Interviewer: How does the starting minibinder sit on its target, a Knr4/Smi1-like domain-containing protein from Bacteroidota?

Target: MELQFFKDFDFTDFWNESSYSVRDYIEPFPDDELIASVEKELGYKLPASYIELMRLQNGGLVEKSCFPTSEENSWADDHIAITGIMGIGREKTYSICGELGSRFMIEEWGYPAIGIYICDCPSAGHDMVLLDYSNCGKDGEPEVVHIDQEDDYRKIFLARDFETFIKGLKDEDAFDGE

Starting design: SERHVRRPRKYFNKSAAEIIEKYGVELTEERRRQLQEAYEKVKGDPDQLYHELYLLMVAFGLEVKRAAQ

Co-folded model of the target and the binder:
Amino acid sequence: MELQFFKDFDFTDFWNESSYSVRDYIEPFPDDELIASVEKELGYKLPASYIELMRLQNGGLVEKSCFPTSEENSWADDHIAITGIMGIGREKTYSICGELGSRFMIEEWGYPAIGIYICDCPSAGHDMVLLDYSNCGKDGEPEVVHIDQEDDYRKIFLARDFETFIKGLKDEDAFDGE
Amino acid sequence: SERHVRRPRKYFNKSAAEIIEKYGVELTEERRRQLQEAYEKVKGDPDQLYHELYLLMVAFGLEVKRAAQ
Repeated sequence: MELQFFKDFDFTDFWNESSYSVRDYIEPFPDDELIASVEKELGYKLPASYIELMRLQNGGLVEKSCFPTSEENSWADDHIAITGIMGIGREKTYSICGELGSRFMIEEWGYPAIGIYICDCPSAGHDMVLLDYSNCGKDGEPEVVHIDQEDDYRKIFLARDFETFIKGLKDEDAFDGE
Repeated sequence: SERHVRRPRKYFNKSAAEIIEKYGVELTEERRRQLQEAYEKVKGDPDQLYHELYLLMVAFGLEVKRAAQ
């Protein structure tokens, strides 16, 4: 398969390969039927760049876990952190249709139903990263945003699209160790 | 790092209390044993430790919810 996204991106050390990532995140590679089924269940068209990454590895923990923010938040003054990227599936706890996936966060943990929650954070459910369809509609290209449950579900913009978000992930050491 | 341990523990404590209240979880002797066992298994990896304890607490909450249906 010829890549359309991430052509110049070095995936060396991108994923944290551990028994935890295999147990809770990594789904089998997604086929077209699964993708369509998940889109129908969630009500949104998945971004092509997200699908392409999931076809390289369908979810997992990440080594570079932080993303800069222009606004302070409950995690830090100048960044947020994720734990992993939730894949396209229903079998793993941390997949977008899994037990602690996008619908769980909306239905059980009160997160706004404005898109698809794609990253959990090291906050035991108190913040999340999502594909936000508010400004583009269900079939558009969503932005990537952070929602802070501790601050009344406050939304902080991260990136214009999923590819930009992934390329912008940084090591914790890029920030001043707050 | 030590900052990460402090944040995950604080967040876990908060979520645990919220889960107990939301679902009516009772921390029976068996559930306390499961939490202690998870702690001992993963305590050398602080970032993973509080993730594991959180997952276990959510599992308790969902067990209670399913039993009430």

Designer: Helix 1 runs along target W75, H126, E150, W109 and E108, while helix 3 lies across target Y20, Y94, L100 and F104. Structures and outcomes alike come from comparing computer predictions, and none is measured.

Interviewer: What happens with R7A, Q48H and E52Q?

Designer: R7, in helix 1, rests on target W75 and hydrogen-bonds to its backbone. In helix 3, Q48 and E52 touch target Y20, and E52 forms a salt bridge with target R23 near the like-charged D24. Predicted binding is far weaker. The model cannot place this candidate reliably, so lost polar contacts are only a possible cause.

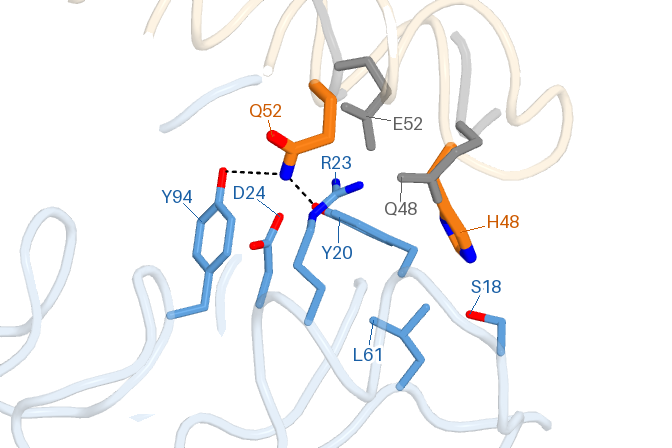
E52Q and Q48H near target Y20, R23 and D24, with old side chains gray, new ones orange and target residues blue. Only one of the repeated predictions is pictured each time, with dashes for its possible hydrogen bonds; the text goes by what most predictions agree on, which may be fewer bonds.

Interviewer: And R3D, I19W and E52W?

Designer: In helix 1, R3 pairs with target E172 and I19 leans on target W109, while E52 has its bridge to target R23. Computed binding goes down sharply, with no dependable placement. Charge reversal or crowding by the tryptophans could be responsible.

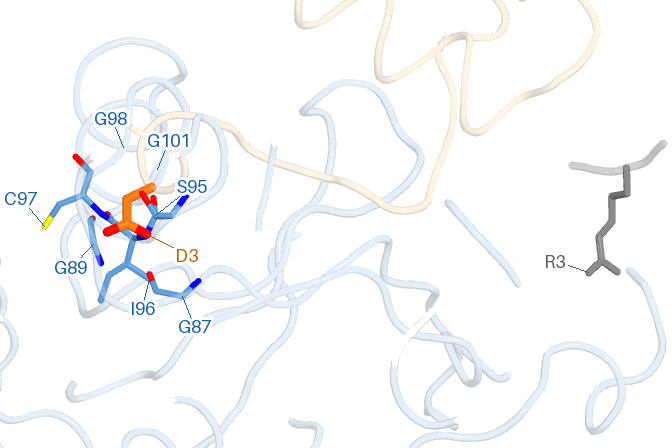
R3D, laid onto the earlier pose, near target G87, S95 and C97.

Interviewer: What about K22Y with L55I?

Designer: K22, in helix 1, hydrogen-bonds to the backbone of target E108, and L55, in helix 3, touches target Y94. The candidate comes out far behind, its position uncertain. Losing a positive charge beside a glutamate may hurt, as may isoleucine's branching close to the helix backbone.

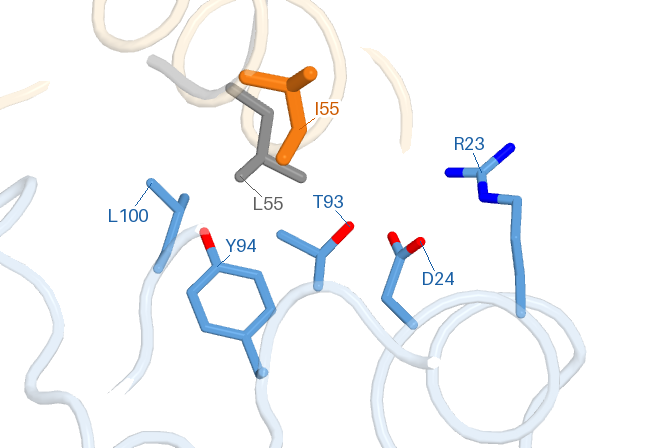
L55I near target T93, Y94 and L100.

Interviewer: How do P8Q and S15A fare?

Designer: Both are in helix 1. P8 has no lasting target contact, and S15 hydrogen-bonds to target H126 and the A124 backbone. Predicted binding is stronger, and this becomes the current lead. Q8 meets target P122, and binder S1 gains a hydrogen bond to target E172, although A15 only grazes serine's former partners. Both swaps plausibly steady the helix, since proline disrupts helices and alanine favors them, but neither is tested alone.

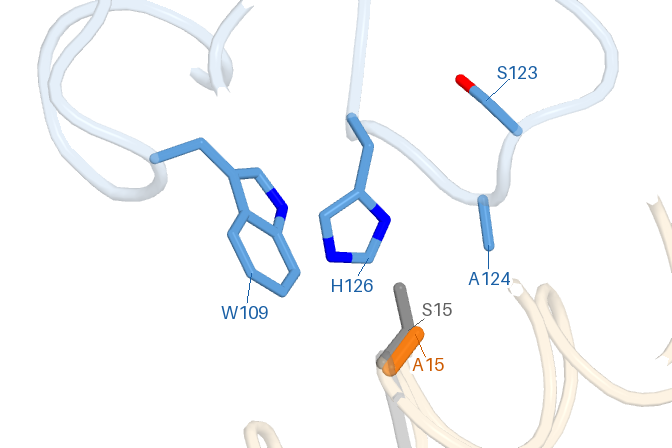
S15A beside target A124 and H126.

Interviewer: What do R7V and K22I do to that lead?

Designer: R7 and K22 hydrogen-bond to the target backbone at W75 and E108, respectively. Computed binding falls a long way. The binder shifts, V7 hardly reaches W75, and I22 has no consistent partner. Binder Y11 also loses target S74 and W75, and S1 loses its bond. The long, basic side chains probably help hold helix 1 in position.

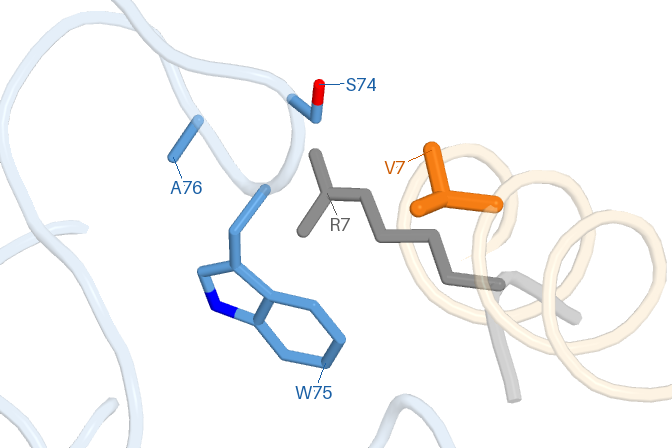
R7V beside target S74, W75 and A76.

Interviewer: And H51M, K65H and R66Y, all in helix 3?

Designer: H51 touches target Y94, K65 forms a salt bridge with target E108, and R66 brushes target E99. By the model, this candidate is much less likely to bind. No trustworthy arrangement emerges, though removing positive charges near glutamates may contribute.

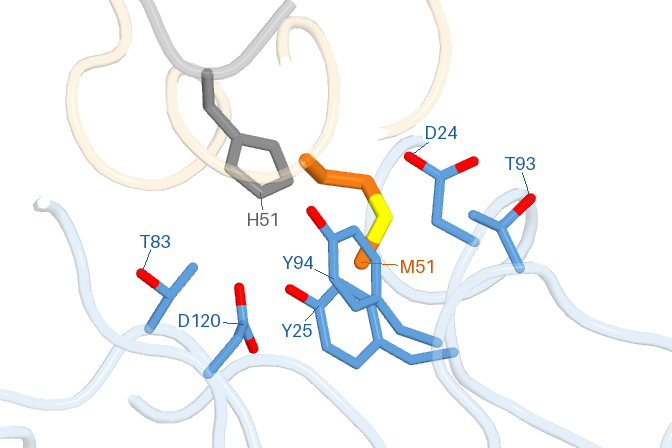
H51M, overlaid on the earlier pose, near target D24, Y25 and Y94.

Interviewer: What about Y11K with H51W?

Designer: Y11, in helix 1, nestles among target W75, S123, H126 and E150, hydrogen-bonding to E150 and the S74 backbone. H51 sits against target Y94. Predicted binding is much weaker, and the placement is unresolved. Lysine may be a poor substitute for a flat ring, or tryptophan may be too large at 51.

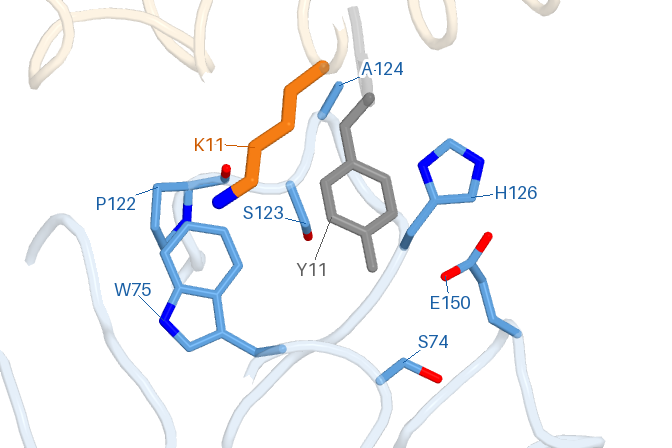
Y11K, overlaid on the earlier pose, among target W75, H126 and E150.

Interviewer: How about R3K and R7K?

Designer: In the current lead, R3 hydrogen-bonds to the backbone of target G177, and R7 to that of target W75. Computed binding is about unchanged, so neither swap is kept. K3 only skims target G177 and E178, but K7 retains both the bond and the packing at W75. Lysine apparently has the reach and the hydrogen-bond donor needed there.

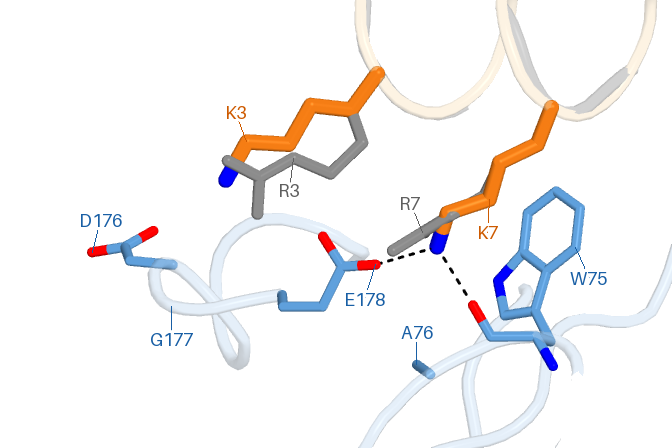
R7K and R3K near target W75, G177 and E178.

Interviewer: What follows from A15T, D45N and Y54W?

Designer: A15 lightly contacts target A124 and H126, the loop residue D45 grazes target Y20, and Y54, in helix 3, rests on target A124. The candidate comes out behind. Yet T15 hydrogen-bonds to target A124 and H126, and W54 bonds to target Y94 while touching W109, A124 and G125. Binder K22 does lose its packing against target E108, but the contacts do not clearly explain the decline.

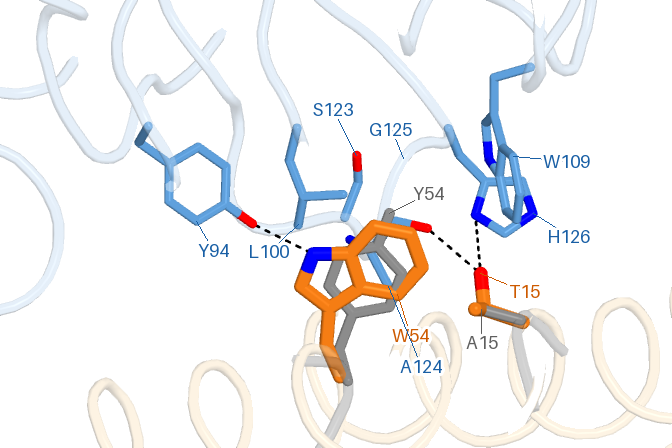
Y54W and A15T near target Y94, W109, A124 and H126.

Interviewer: And Y11M with K65N?

Designer: Y11 fills the site by target W75 and H126, and K65 pairs with target E108. Computed binding drops steeply, and the model settles on no clear fit. Losing the ring, the charge or both could account for it.

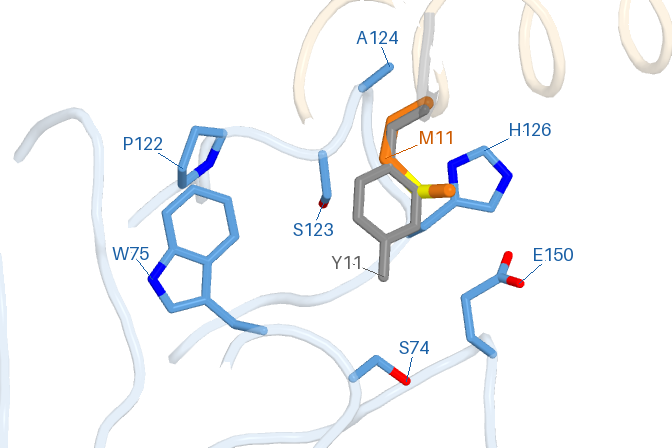
Y11M among target W75, S123, H126 and E150.

Interviewer: What do R3N and Q48Y do?

Designer: R3 contacts target G177, and Q48 lies against target Y20. The candidate comes out roughly level, and the current lead stays. N3 keeps the backbone bond to G177, while Y48 touches target Y20 and L61 and hydrogen-bonds to target N16. The added contacts bring no evident net gain.

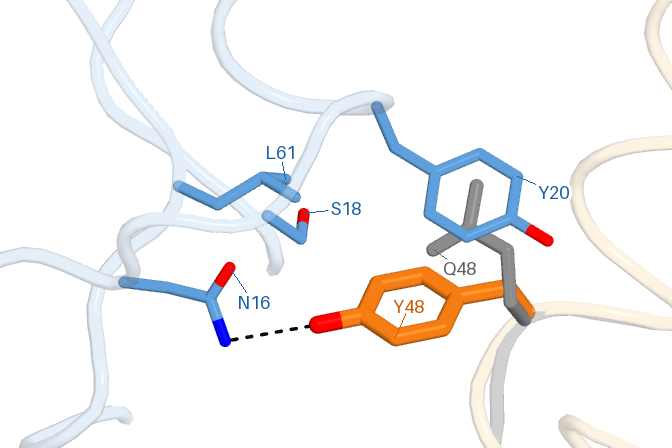
Q48Y near target N16, Y20 and L61.

Interviewer: How about R3K, H4R and Y11F, all in helix 1?

Designer: R3 bonds to target G177, and H4 touches target W75 and bonds to target E172. Y11 has its hydrogen bonds to target S74 and E150. Computed binding goes up, and all three swaps join the current lead. F11 gives up those bonds but fits against target S74, W75, S123, H126 and E150. R4 stays on W75, K3 makes only glancing contact, and binder Q8 and H51 gain contact with target W75 and Y20, respectively. The ring at 11 seems to matter more than its hydroxyl, though no single swap can take the credit.

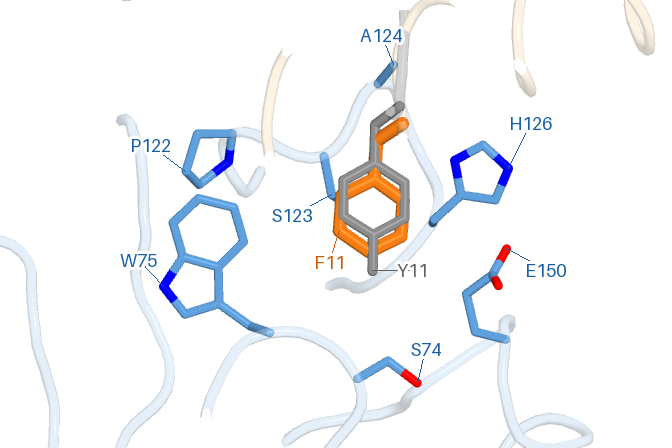
Y11F among target S74, W75, H126 and E150.

Interviewer: From there, what about F12V and H51Y?

Designer: F12, in helix 1, just reaches target A124. H51 now sits among target Y20, D24, Y25 and Y94, hydrogen-bonding to D24. Predicted binding is far weaker. V12 remains marginal, and Y51 keeps the same neighbors but bonds to Y25 instead, while binder Y54 loses its hydrogen bond to target W109. The smaller histidine may suit this site better, though valine could also unsettle the binder's fold.

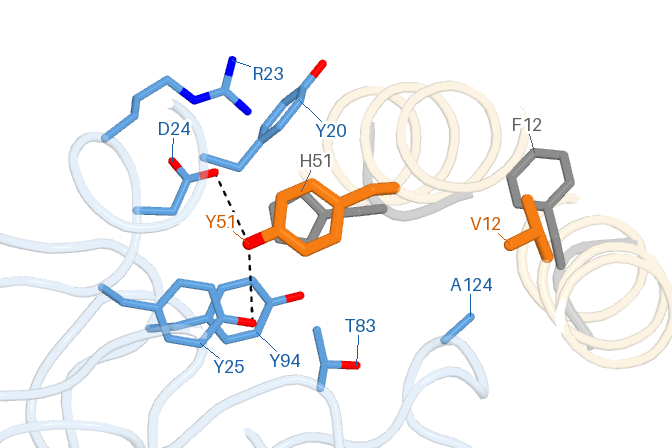
H51Y and F12V with target Y20, D24, Y25, Y94 and A124.

Interviewer: And H51Y alongside A15V and Y54K?

Designer: H51 has its bond to target D24, A15 sits lightly by target A124 and H126, and Y54 lies against target W109 and A124. This candidate is far less likely to bind, by the model. Its position is too uncertain to interpret, but added bulk at 15 and 51 or the lost ring at 54 might spoil the fit.

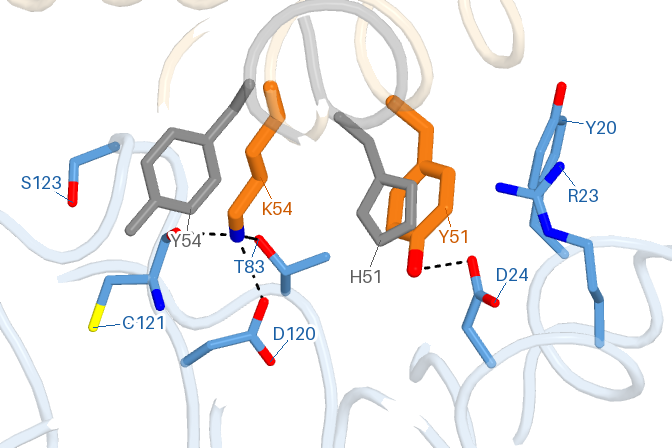
H51Y and Y54K near target Y20, D24, D120 and S123.

Interviewer: What happens with F11H, E18Y and H51R?

Designer: F11 occupies the site by target W75 and H126. E18, in helix 1, hydrogen-bonds to target H126 near the like-charged E150, and H51 bonds to target D24. Predicted binding is weaker. H11 bonds to target E150 but loses H126, and Y18 turns to target W109 and the E108 backbone. R51 moves to target L61 and T83, and binder Y54 loses its bond to W109. Leaving the tyrosine cluster may cost more than the new bonds return.

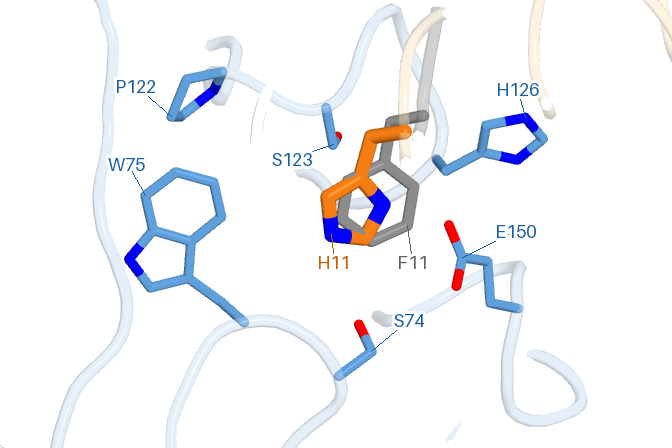
F11H among target W75, S123, H126 and E150.

Interviewer: Which design is best overall?

Designer: The one carrying R3K, H4R, P8Q, Y11F and S15A. Its predicted binding is far stronger than the starting design's, and its interface is modelled with confidence.

Final design: SEKRVRRQRKFFNKAAAEIIEKYGVELTEERRRQLQEAYEKVKGDPDQLYHELYLLMVAFGLEVKRAAQ

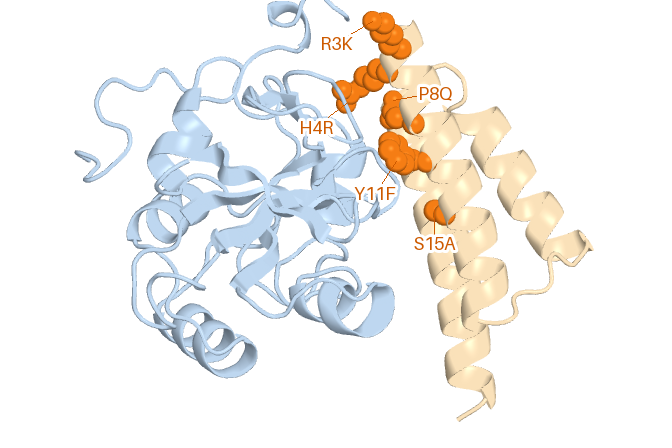
The final complex, with the target pale blue, the binder pale orange and side chains that differ from the start as orange spheres.

Interviewer: What does this target want from a binder?

Designer: The swaps come in groups, so preferences at single positions are inferences. On helix 1, the predictions favor phenylalanine at 11, against target W75 and H126, and arginine or lysine at 7 to reach the W75 backbone. They also favor the helix-friendly pair of glutamine at 8 and alanine at 15. On helix 3, they favor histidine at 51, between target D24 and the tyrosines, and tyrosine at 54 beside target W109. Binder I19, L55 and V58 supply nonpolar packing, while K14, K22, K65 and R66 pair with target glutamates.

Positions 3 and 48 appear tolerant. The predictions argue against stripping the basic side chains at 7, 22 and 65, removing the rings at 11 and 54, or replacing H51. Extra hydrogen bonds alone are a poor guide to stronger predicted binding.